# Mutating an antibody Fv against an ATP cone domain

Target, an ATP cone domain-containing protein from Eubacteriales (possibly one domain of it): MKVTKRDGRIQDFDKNKIKVSIMRASDDAKIPLNTSDIENITDSILKEMPEKDVVEVIEIHKVAIKVLKDFGFNKIALLFDEASSLT

Starting Fv: VH: QVQLVQSGAEVKKPGESLKISCKGSGYTFTDFFIGWVRQKPGKGLEWVGIINPSSGNTRYSPSFQGLVTFSADKSSSTAYLQWSSLQASDTAIYYCARDERFFAEPDFDVWGQGTTVTVSS VL: QSVLTQPPSASGTPGQRVTISCSGGSSNIGIYFVNWYQQLPATAPKLLIYNNNERISGVSDRFSGSKSGTSASLAISGLQSVDEADYFCAADDRSVRGALFGGGTKLTVL

Predicted starting complex, target first:
Amino acid sequence: MKVTKRDGRIQDFDKNKIKVSIMRASDDAKIPLNTSDIENITDSILKEMPEKDVVEVIEIHKVAIKVLKDFGFNKIALLFDEASSLT
Amino acid sequence: QVQLVQSGAEVKKPGESLKISCKGSGYTFTDFFIGWVRQKPGKGLEWVGIINPSSGNTRYSPSFQGLVTFSADKSSSTAYLQWSSLQASDTAIYYCARDERFFAEPDFDVWGQGTTVTVSS
Amino acid sequence: QSVLTQPPSASGTPGQRVTISCSGGSSNIGIYFVNWYQQLPATAPKLLIYNNNERISGVSDRFSGSKSGTSASLAISGLQSVDEADYFCAADDRSVRGALFGGGTKLTVL
Repeated sequence: MKVTKRDGRIQDFDKNKIKVSIMRASDDAKIPLNTSDIENITDSILKEMPEKDVVEVIEIHKVAIKVLKDFGFNKIALLFDEASSLT
Repeated sequence: QVQLVQSGAEVKKPGESLKISCKGSGYTFTDFFIGWVRQKPGKGLEWVGIINPSSGNTRYSPSFQGLVTFSADKSSSTAYLQWSSLQASDTAIYYCARDERFFAEPDFDVWGQGTTVTVSS
Repeated sequence: QSVLTQPPSASGTPGQRVTISCSGGSSNIGIYFVNWYQQLPATAPKLLIYNNNERISGVSDRFSGSKSGTSASLAISGLQSVDEADYFCAADDRSVRGALFGGGTKLTVL
């Protein structure tokens, strides 16, 4: 799976970028997530990803926000959206 | 093409205020963050901070927190960096750069030409 | 304090391969991706390498990046006089909650 960035660059999908972005948002929210929480959220994002060869970063971002809200991490979802906003 | 065009050089005295600009063109301004980077004479690059022009949200490097203010005007596709009270140590070139963030990791793909700020008595 | 450490200078002769190191820590390079910027004399920096080892479109394949542990490296093969510039590594840092630049390496082509 490849990811298209907003500037048109294409790169390999790397789930570690999702993990570090969630970790950043949880630190900013002052609601630190443990490794298990980050792994579970990341796995749920991967499971909800569209089944395509190339996915836009905006699509991944929207799935991540939805999953964070589904886990009940609304403040983390808000800060994730603001810090990484692609709107 | 995609460009960031910065305002011209400034010569100021300590204690004066200053606001410099960074105008984006050739892309949707609110789709990218704008980072600010300082380079003192003969020195390296220092991250000053970042603004999301869409929301107005900012994050400052700890070294610059309380010393500068970022803003953006969506209607003019322009980001601003300002000081309320310049010091001689603020003498530097200030760059703006477009930030293509993939999940909050900075990725400065387009840079302005720089604005030289000289603060001397 | 969180810093990215580069040698202040590097040199080589035309045709040689040179490497520029970037040493960081577990709060930056150890968990975040590394970018490299080139600054030609009297010009703005430009993005050269992103995502540890990905070249920006139009950058020669003579430039390559790598990362291992808490360190990164920029390699320039087939050195040319036009490569004479300052080179900066950059990475995000968890404790700073923002970007760090290395101190820069001035590359001289002899």

The site spans strands bearing Lys5 and Arg9, the loop with Arg6 and Asp7, helical surfaces including Lys17 to Asp28, Val57 to His61 and Phe80 to Ala83, and the Ser84 to Leu86 tail. Binder residues are marked VH or VL, and unmarked residues are the target's. Numbering is sequential along each chain.

Every structure and outcome here comes from computation, with nothing measured in an assay. Each mutant is compared with the parent sequence, the best design up to that point.

## 1. VH D109H

What does histidine do at this CDR-H3 position?

Prediction: The mutation is tolerated, and the parent sequence stays. VH Asp109 sits near the like-charged Asp7, while histidine only grazes Asp7 and Arg9. Removing that apparent repulsion brings no clear benefit.

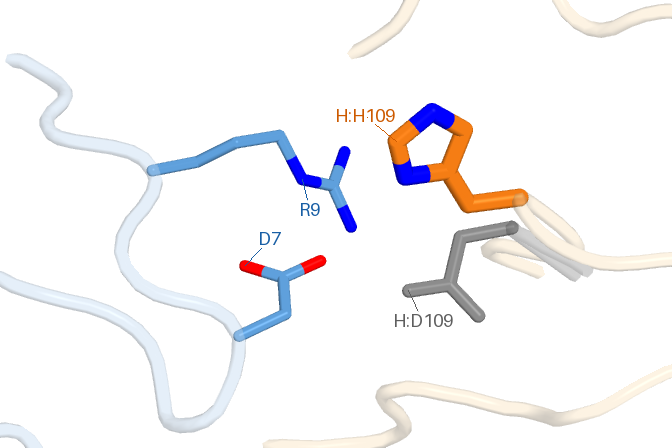
VH D109H near Asp7 and Arg9, with the old side chain gray, the new one orange and target residues blue. Each close-up shows one of several predicted models, with close polar atoms joined by dashes; only those that persist from model to model count as bonds in the text.

## 2. VH F103V

How does valine compare with this CDR-H3 phenylalanine?

Prediction: The mutant is a far poorer predicted binder. VH Phe103 nestles among Lys17, Ile18, Ser21, Ile60 and Phe80. The mutant cannot be placed reliably, probably because valine is too short to fill this largely hydrophobic pocket.

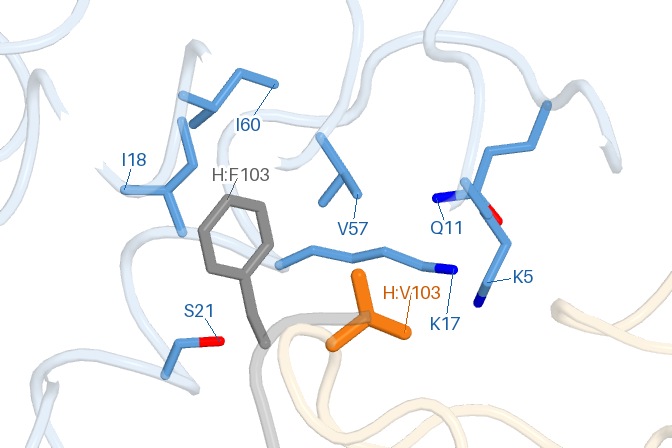
VH F103V with Lys17, Ile18, Ser21, Val57 and Ile60.

## 3. VL D92E

What happens when this CDR-L3 acid is lengthened?

Prediction: Little changes, and the parent sequence is kept. Both acids form a salt bridge with Arg24, so either length appears to serve.

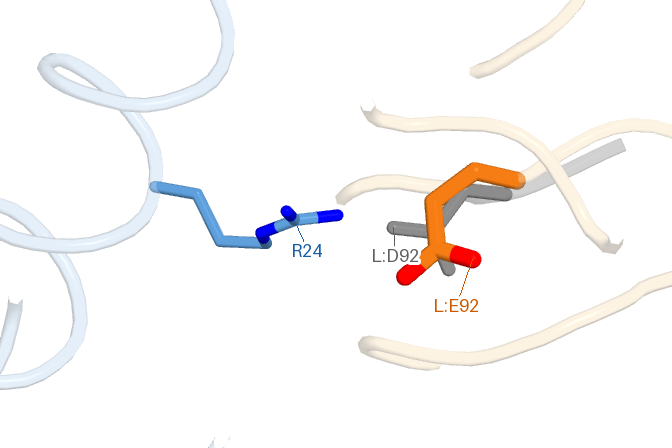
VL D92E beside Arg24.

## 4. VH D31N + VH N52D + VH D107Q + VL R94K

How do these mutations across several loops combine?

Prediction: They give a large predicted loss, with no dependable binding geometry. VH Asp31 and VH Asn52 are peripheral in the parent sequence, whereas VH Asp107 pairs with Lys5 and Arg9, and VL Arg94 with Asp27. Neutralizing VH Asp107 is a plausible cause, but this mutant cannot single it out.

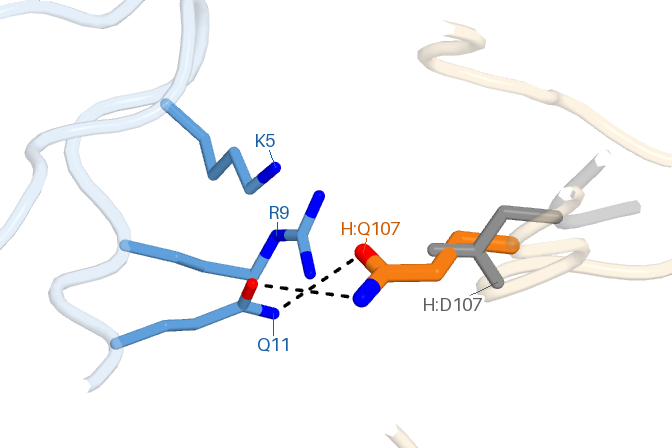
VH D107Q with Lys5, Arg9 and Gln11.

## 5. VH R101G

What follows from removing this CDR-H3 side chain?

Prediction: The calculation is indifferent, so the parent sequence stands. VH Arg101 lies near the like-charged Arg24, and glycine makes no steady contact. Elsewhere, VH Asp31 gains a salt bridge with Arg6 and VH Phe102 trades Val3 for Arg6 and His61, to no net advantage.

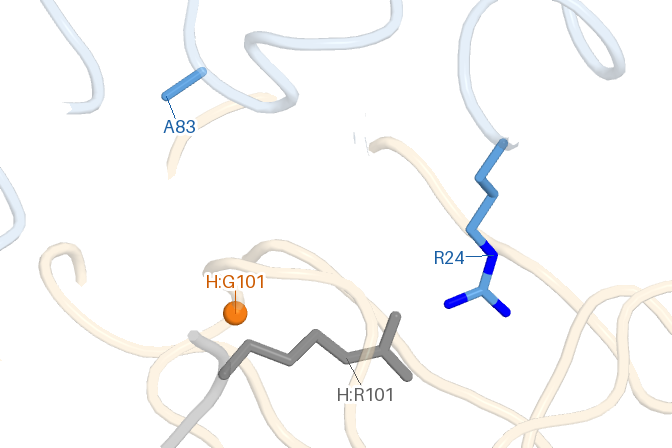
VH R101G with Arg24 and Ala83.

## 6. VH F33G

How does glycine fare at this CDR-H1 position?

Prediction: It is strongly disfavored by the calculation. VH Phe33 rests against Ala83, and the mutant's placement is uncertain. Having no side chain may leave a gap there or loosen the loop.

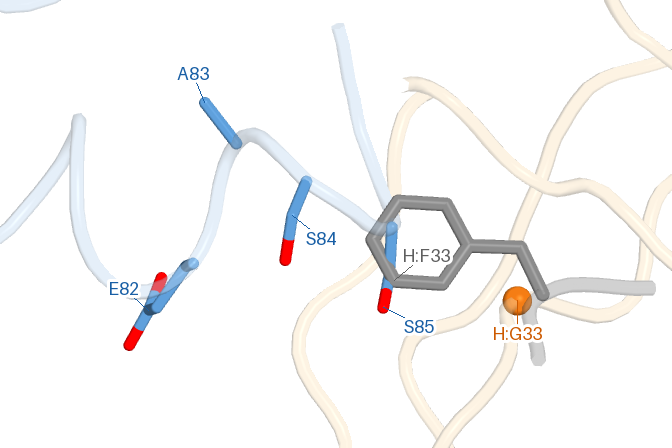
VH F33G with Glu82, Ala83, Ser84 and Ser85.

## 7. VH F103L + VH D109T + VL Y50S + VL R94S

What do these substitutions in both chains do together?

Prediction: The mutant is expected to be a weaker binder, and its orientation is unresolved. The mutations shrink the pocket residue, remove the acid near Asp7, and replace the side chains that meet Arg9 and Asp27. Their separate effects are unknown.

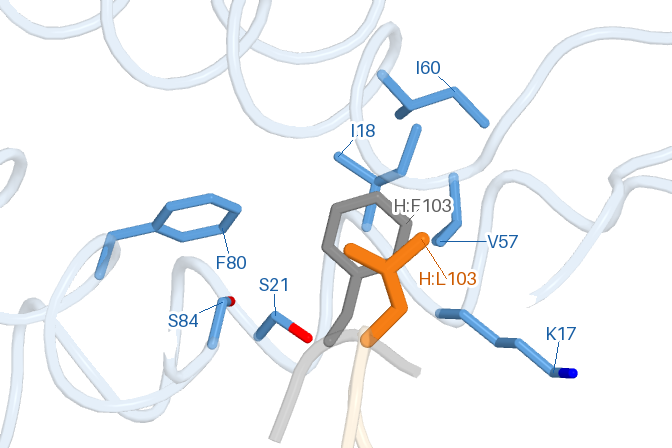
VH F103L with Lys17, Ile18, Ser21, Ile60 and Phe80.

## 8. VH D31K + VH F102E + VH E105D + VL I31G

How does this set, spanning CDR-H1, CDR-H3 and CDR-L1, perform?

Prediction: It is predicted to be very damaging, and no reliable complex emerges. VH Phe102 lies against Val3, Lys17 and Val57, while the other replaced residues only skim the target. A charge beside the valines could be costly, though any of the mutations may contribute.

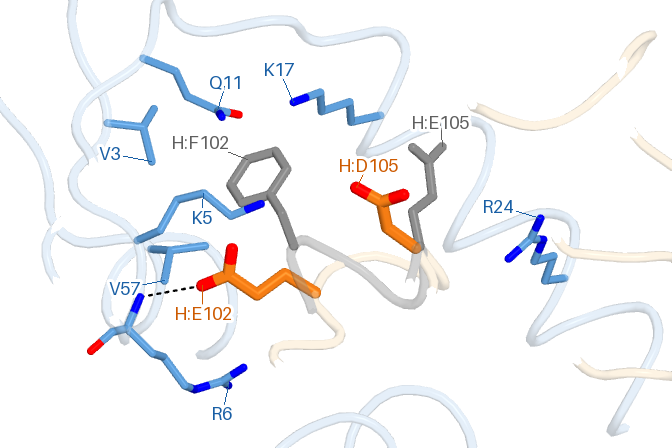
VH F102E + VH E105D with Val3, Lys5, Lys17, Arg24 and Val57.

## 9. VH E100D + VH D107E + VH D109H + VL D92E

What comes of resizing three acids and adding a histidine?

Prediction: The result is a better predicted binder, which becomes the parent sequence. VH Glu100 lay along Lys5, Arg6 and Asp7. The shorter VH Asp100 forms a backbone hydrogen bond with Lys5 and a salt bridge with Arg9, though it remains near Asp7. VH Glu107 keeps the bridges to Lys5 and Arg9, VH His109 leans on Arg9, and VL Glu92 still pairs with Arg24.

VH D109H and VL D92E were each neutral alone, so the gain may come from a closer fit of the CDR-H3 acids to the basic strands, or from the combination.

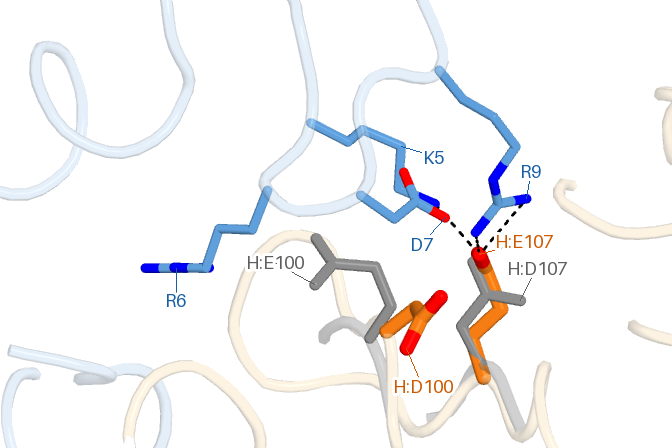
VH E100D + VH D107E with Lys5, Arg6, Asp7 and Arg9.

## 10. VH E107Q

What if this CDR-H3 acid becomes an amide?

Prediction: A large predicted loss follows, with no trustworthy placement. Glutamine is about the size of glutamate but cannot form its salt bridges with Lys5 and Arg9. The charge therefore seems to matter, consistent with mutant 4.

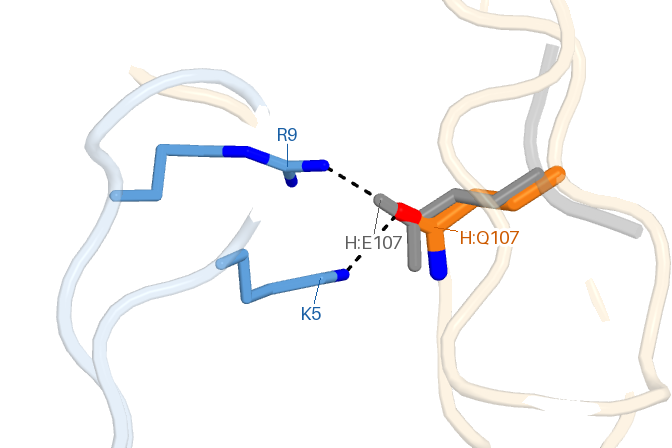
VH E107Q with Lys5 and Arg9.

## 11. VL Y50R

How does arginine behave at this framework position?

Prediction: The mutant is expected to be a much weaker binder. VL Tyr50 lies against Arg9, and the mutant has no well-defined docking. Arginine presumably gives up that packing and adds positive charge to an already basic patch.

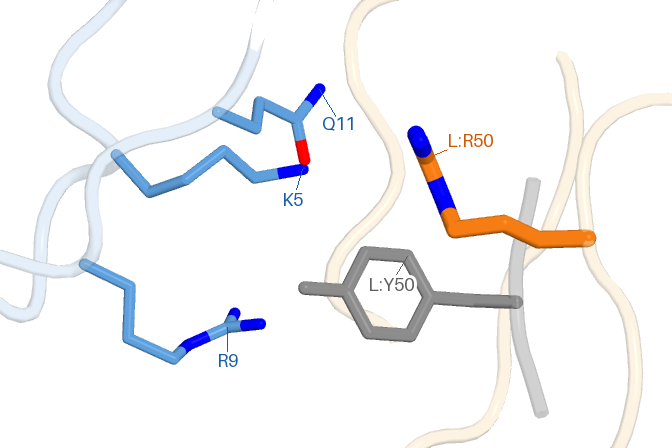
VL Y50R with Lys5, Arg9 and Gln11.

## 12. VH R101G

What does this mutation do in the current parent sequence?

Prediction: It is favored by the calculation and carried forward. Here VH Arg101 hydrogen-bonds to the Ala83 backbone but still sits near Arg24. Glycine only brushes Lys5, VH Phe103 gains a backbone hydrogen bond with Arg24, and VH Arg59 is no longer close to that arginine.

Relieved repulsion or a freer loop may help. Since mutant 5 was neutral, the benefit apparently depends on the mutations adopted with mutant 9.

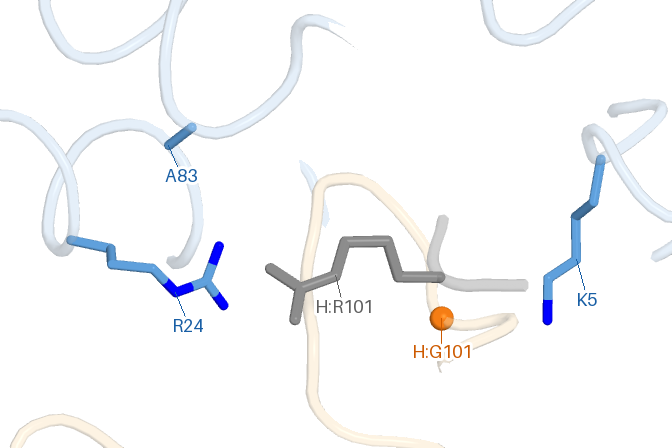
VH R101G with Lys5, Arg24 and Ala83.

## 13. VL Y32I

How does isoleucine compare with this CDR-L1 tyrosine?

Prediction: It makes a poorer predicted binder. VL Tyr32 covers Val20 and Met23, but isoleucine reaches only Val20. The ring's broader surface probably suits this nonpolar helix face.

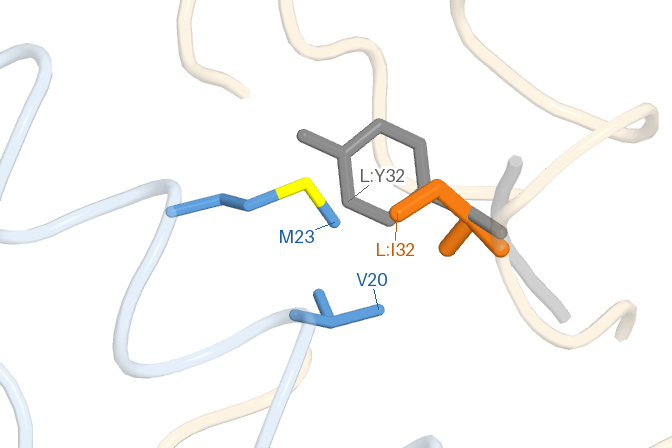
VL Y32I with Val20 and Met23.

## 14. VH D31N

What is the effect of neutralizing this CDR-H1 acid?

Prediction: The mutation is tolerated but not adopted. Both side chains make only glancing contact with Arg6 and Leu86, suggesting that the charge contributes little here.

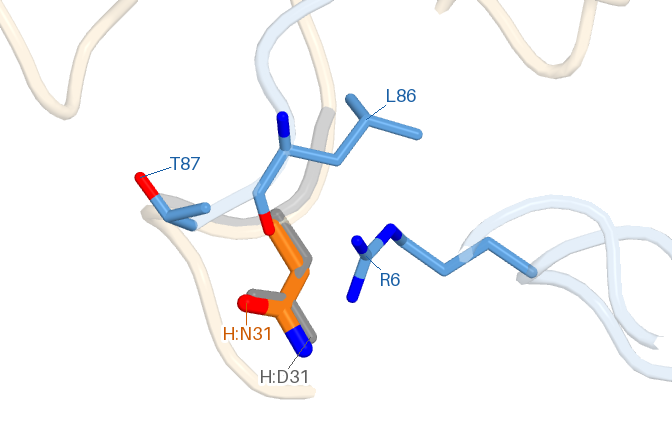
VH D31N with Arg6, Leu86 and Thr87.

## 15. VH F103S

How does a small polar residue fare at this CDR-H3 position?

Prediction: It is predicted to be severely damaging. VH Phe103 now packs among Ser21, Val57, Ile60, His61 and Phe80. Serine keeps the backbone hydrogen bond with Arg24 and adds a hydrogen bond to Ser84, but loses that packing. As with valine, the missing bulk is the likely cost.

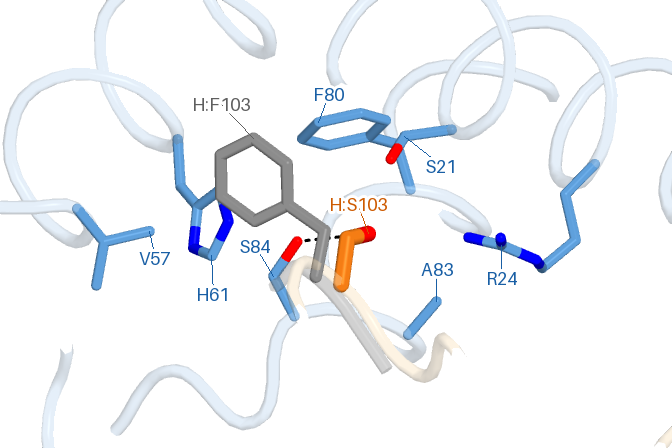
VH F103S with Ser21, Arg24, Val57, His61, Phe80 and Ser84.

## 16. VH D31T + VH F102I + VL Y32F + VL E92F

What happens when all these positions become less polar or lose a ring?

Prediction: The calculation strongly disfavors the mutant and cannot position it with confidence. VL Glu92 can no longer pair with Arg24, and VH Phe102 gives up the ring that meets Lys17 and Val57. Either could matter, and the other two mutations cannot be cleared.

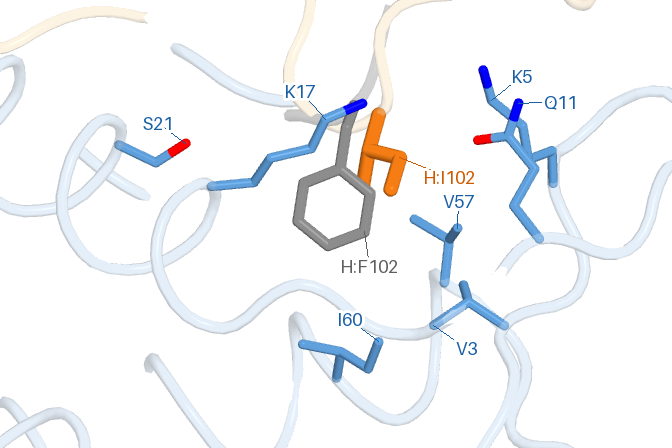
VH F102I with Val3, Lys17, Ser21, Val57 and Ile60.

## 17. VH D31G

What does glycine do in place of this CDR-H1 aspartate?

Prediction: There is no appreciable change, and the parent sequence remains. Glycine, like aspartate, lies at the fringe of Arg6 and Leu86, again suggesting a permissive position.

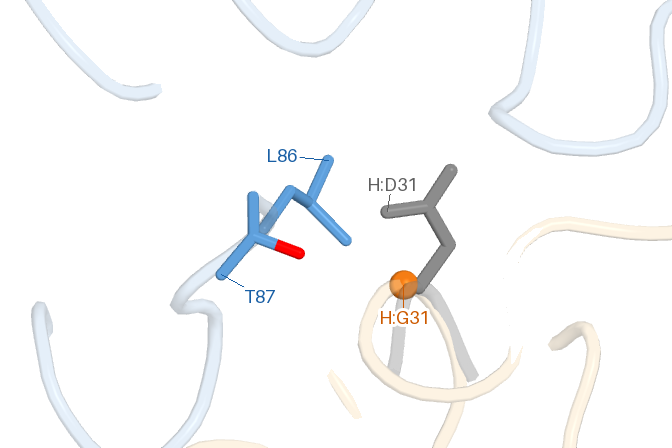
VH D31G with Leu86 and Thr87.

## 18. VH F33N

How does asparagine compare with this CDR-H1 phenylalanine?

Prediction: It gives a predicted gain and is adopted. VH Phe33 packs against Ala83 and Leu86, whereas asparagine hydrogen-bonds to the Ala83 backbone. In CDR-H2, VH Asn52 gains a hydrogen bond to Ser85, and VH Ser55 one to the Glu82 backbone.

The smaller side chain may let these polar groups meet. Glycine, disfavored in the starting sequence, could not supply asparagine's side-chain bond.

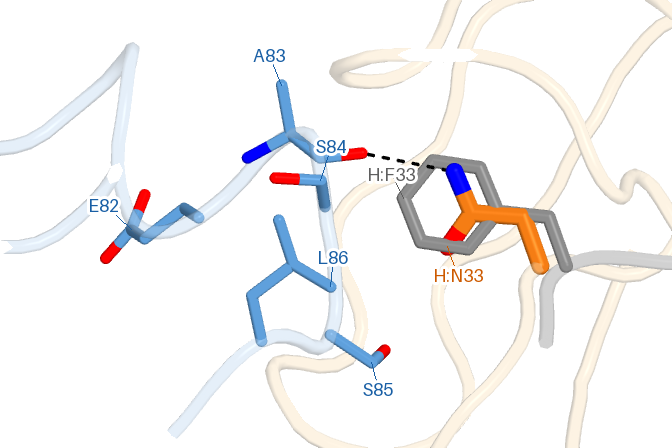
VH F33N with Glu82, Ala83, Ser84, Ser85 and Leu86.

## The final design

Mutant 18 is the best overall, a far better predicted binder than the start, with a confidently modelled interface. It carries VH F33N + VH E100D + VH R101G + VH D107E + VH D109H + VL D92E.

Final Fv: VH: QVQLVQSGAEVKKPGESLKISCKGSGYTFTDFNIGWVRQKPGKGLEWVGIINPSSGNTRYSPSFQGLVTFSADKSSSTAYLQWSSLQASDTAIYYCARDDGFFAEPEFHVWGQGTTVTVSS VL: QSVLTQPPSASGTPGQRVTISCSGGSSNIGIYFVNWYQQLPATAPKLLIYNNNERISGVSDRFSGSKSGTSASLAISGLQSVDEADYFCAAEDRSVRGALFGGGTKLTVL

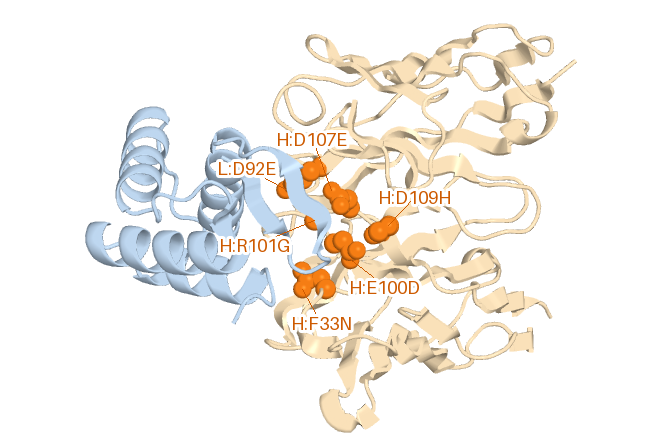
The whole final complex, with the target pale blue, the binder pale orange and side chains that differ from the start as orange spheres.

## What this target wants from a binder

The predictions favor a large hydrophobic side chain at VH 103, with phenylalanine filling the pocket by Val57, Ile60 and Phe80. They also favor an acid at VH 107 for Lys5 and Arg9, tyrosine at VL 50 against Arg9, and tyrosine at VL 32 over Val20 and Met23. Asparagine at VH 33 suits the exposed backbone at Ala83, and glycine at VH 101 helps once the mutations of mutant 9 are present.

Either acid at VL 92 pairs with Arg24. VH Phe102 and the VL Arg94 bridge to Asp27 look worth keeping, although they were changed only in combinations. VH 31 accepts asparagine or glycine.

The calculation argues against small residues at VH 103, a neutral amide at VH 107, arginine at VL 50, isoleucine at VL 32 and glycine at VH 33.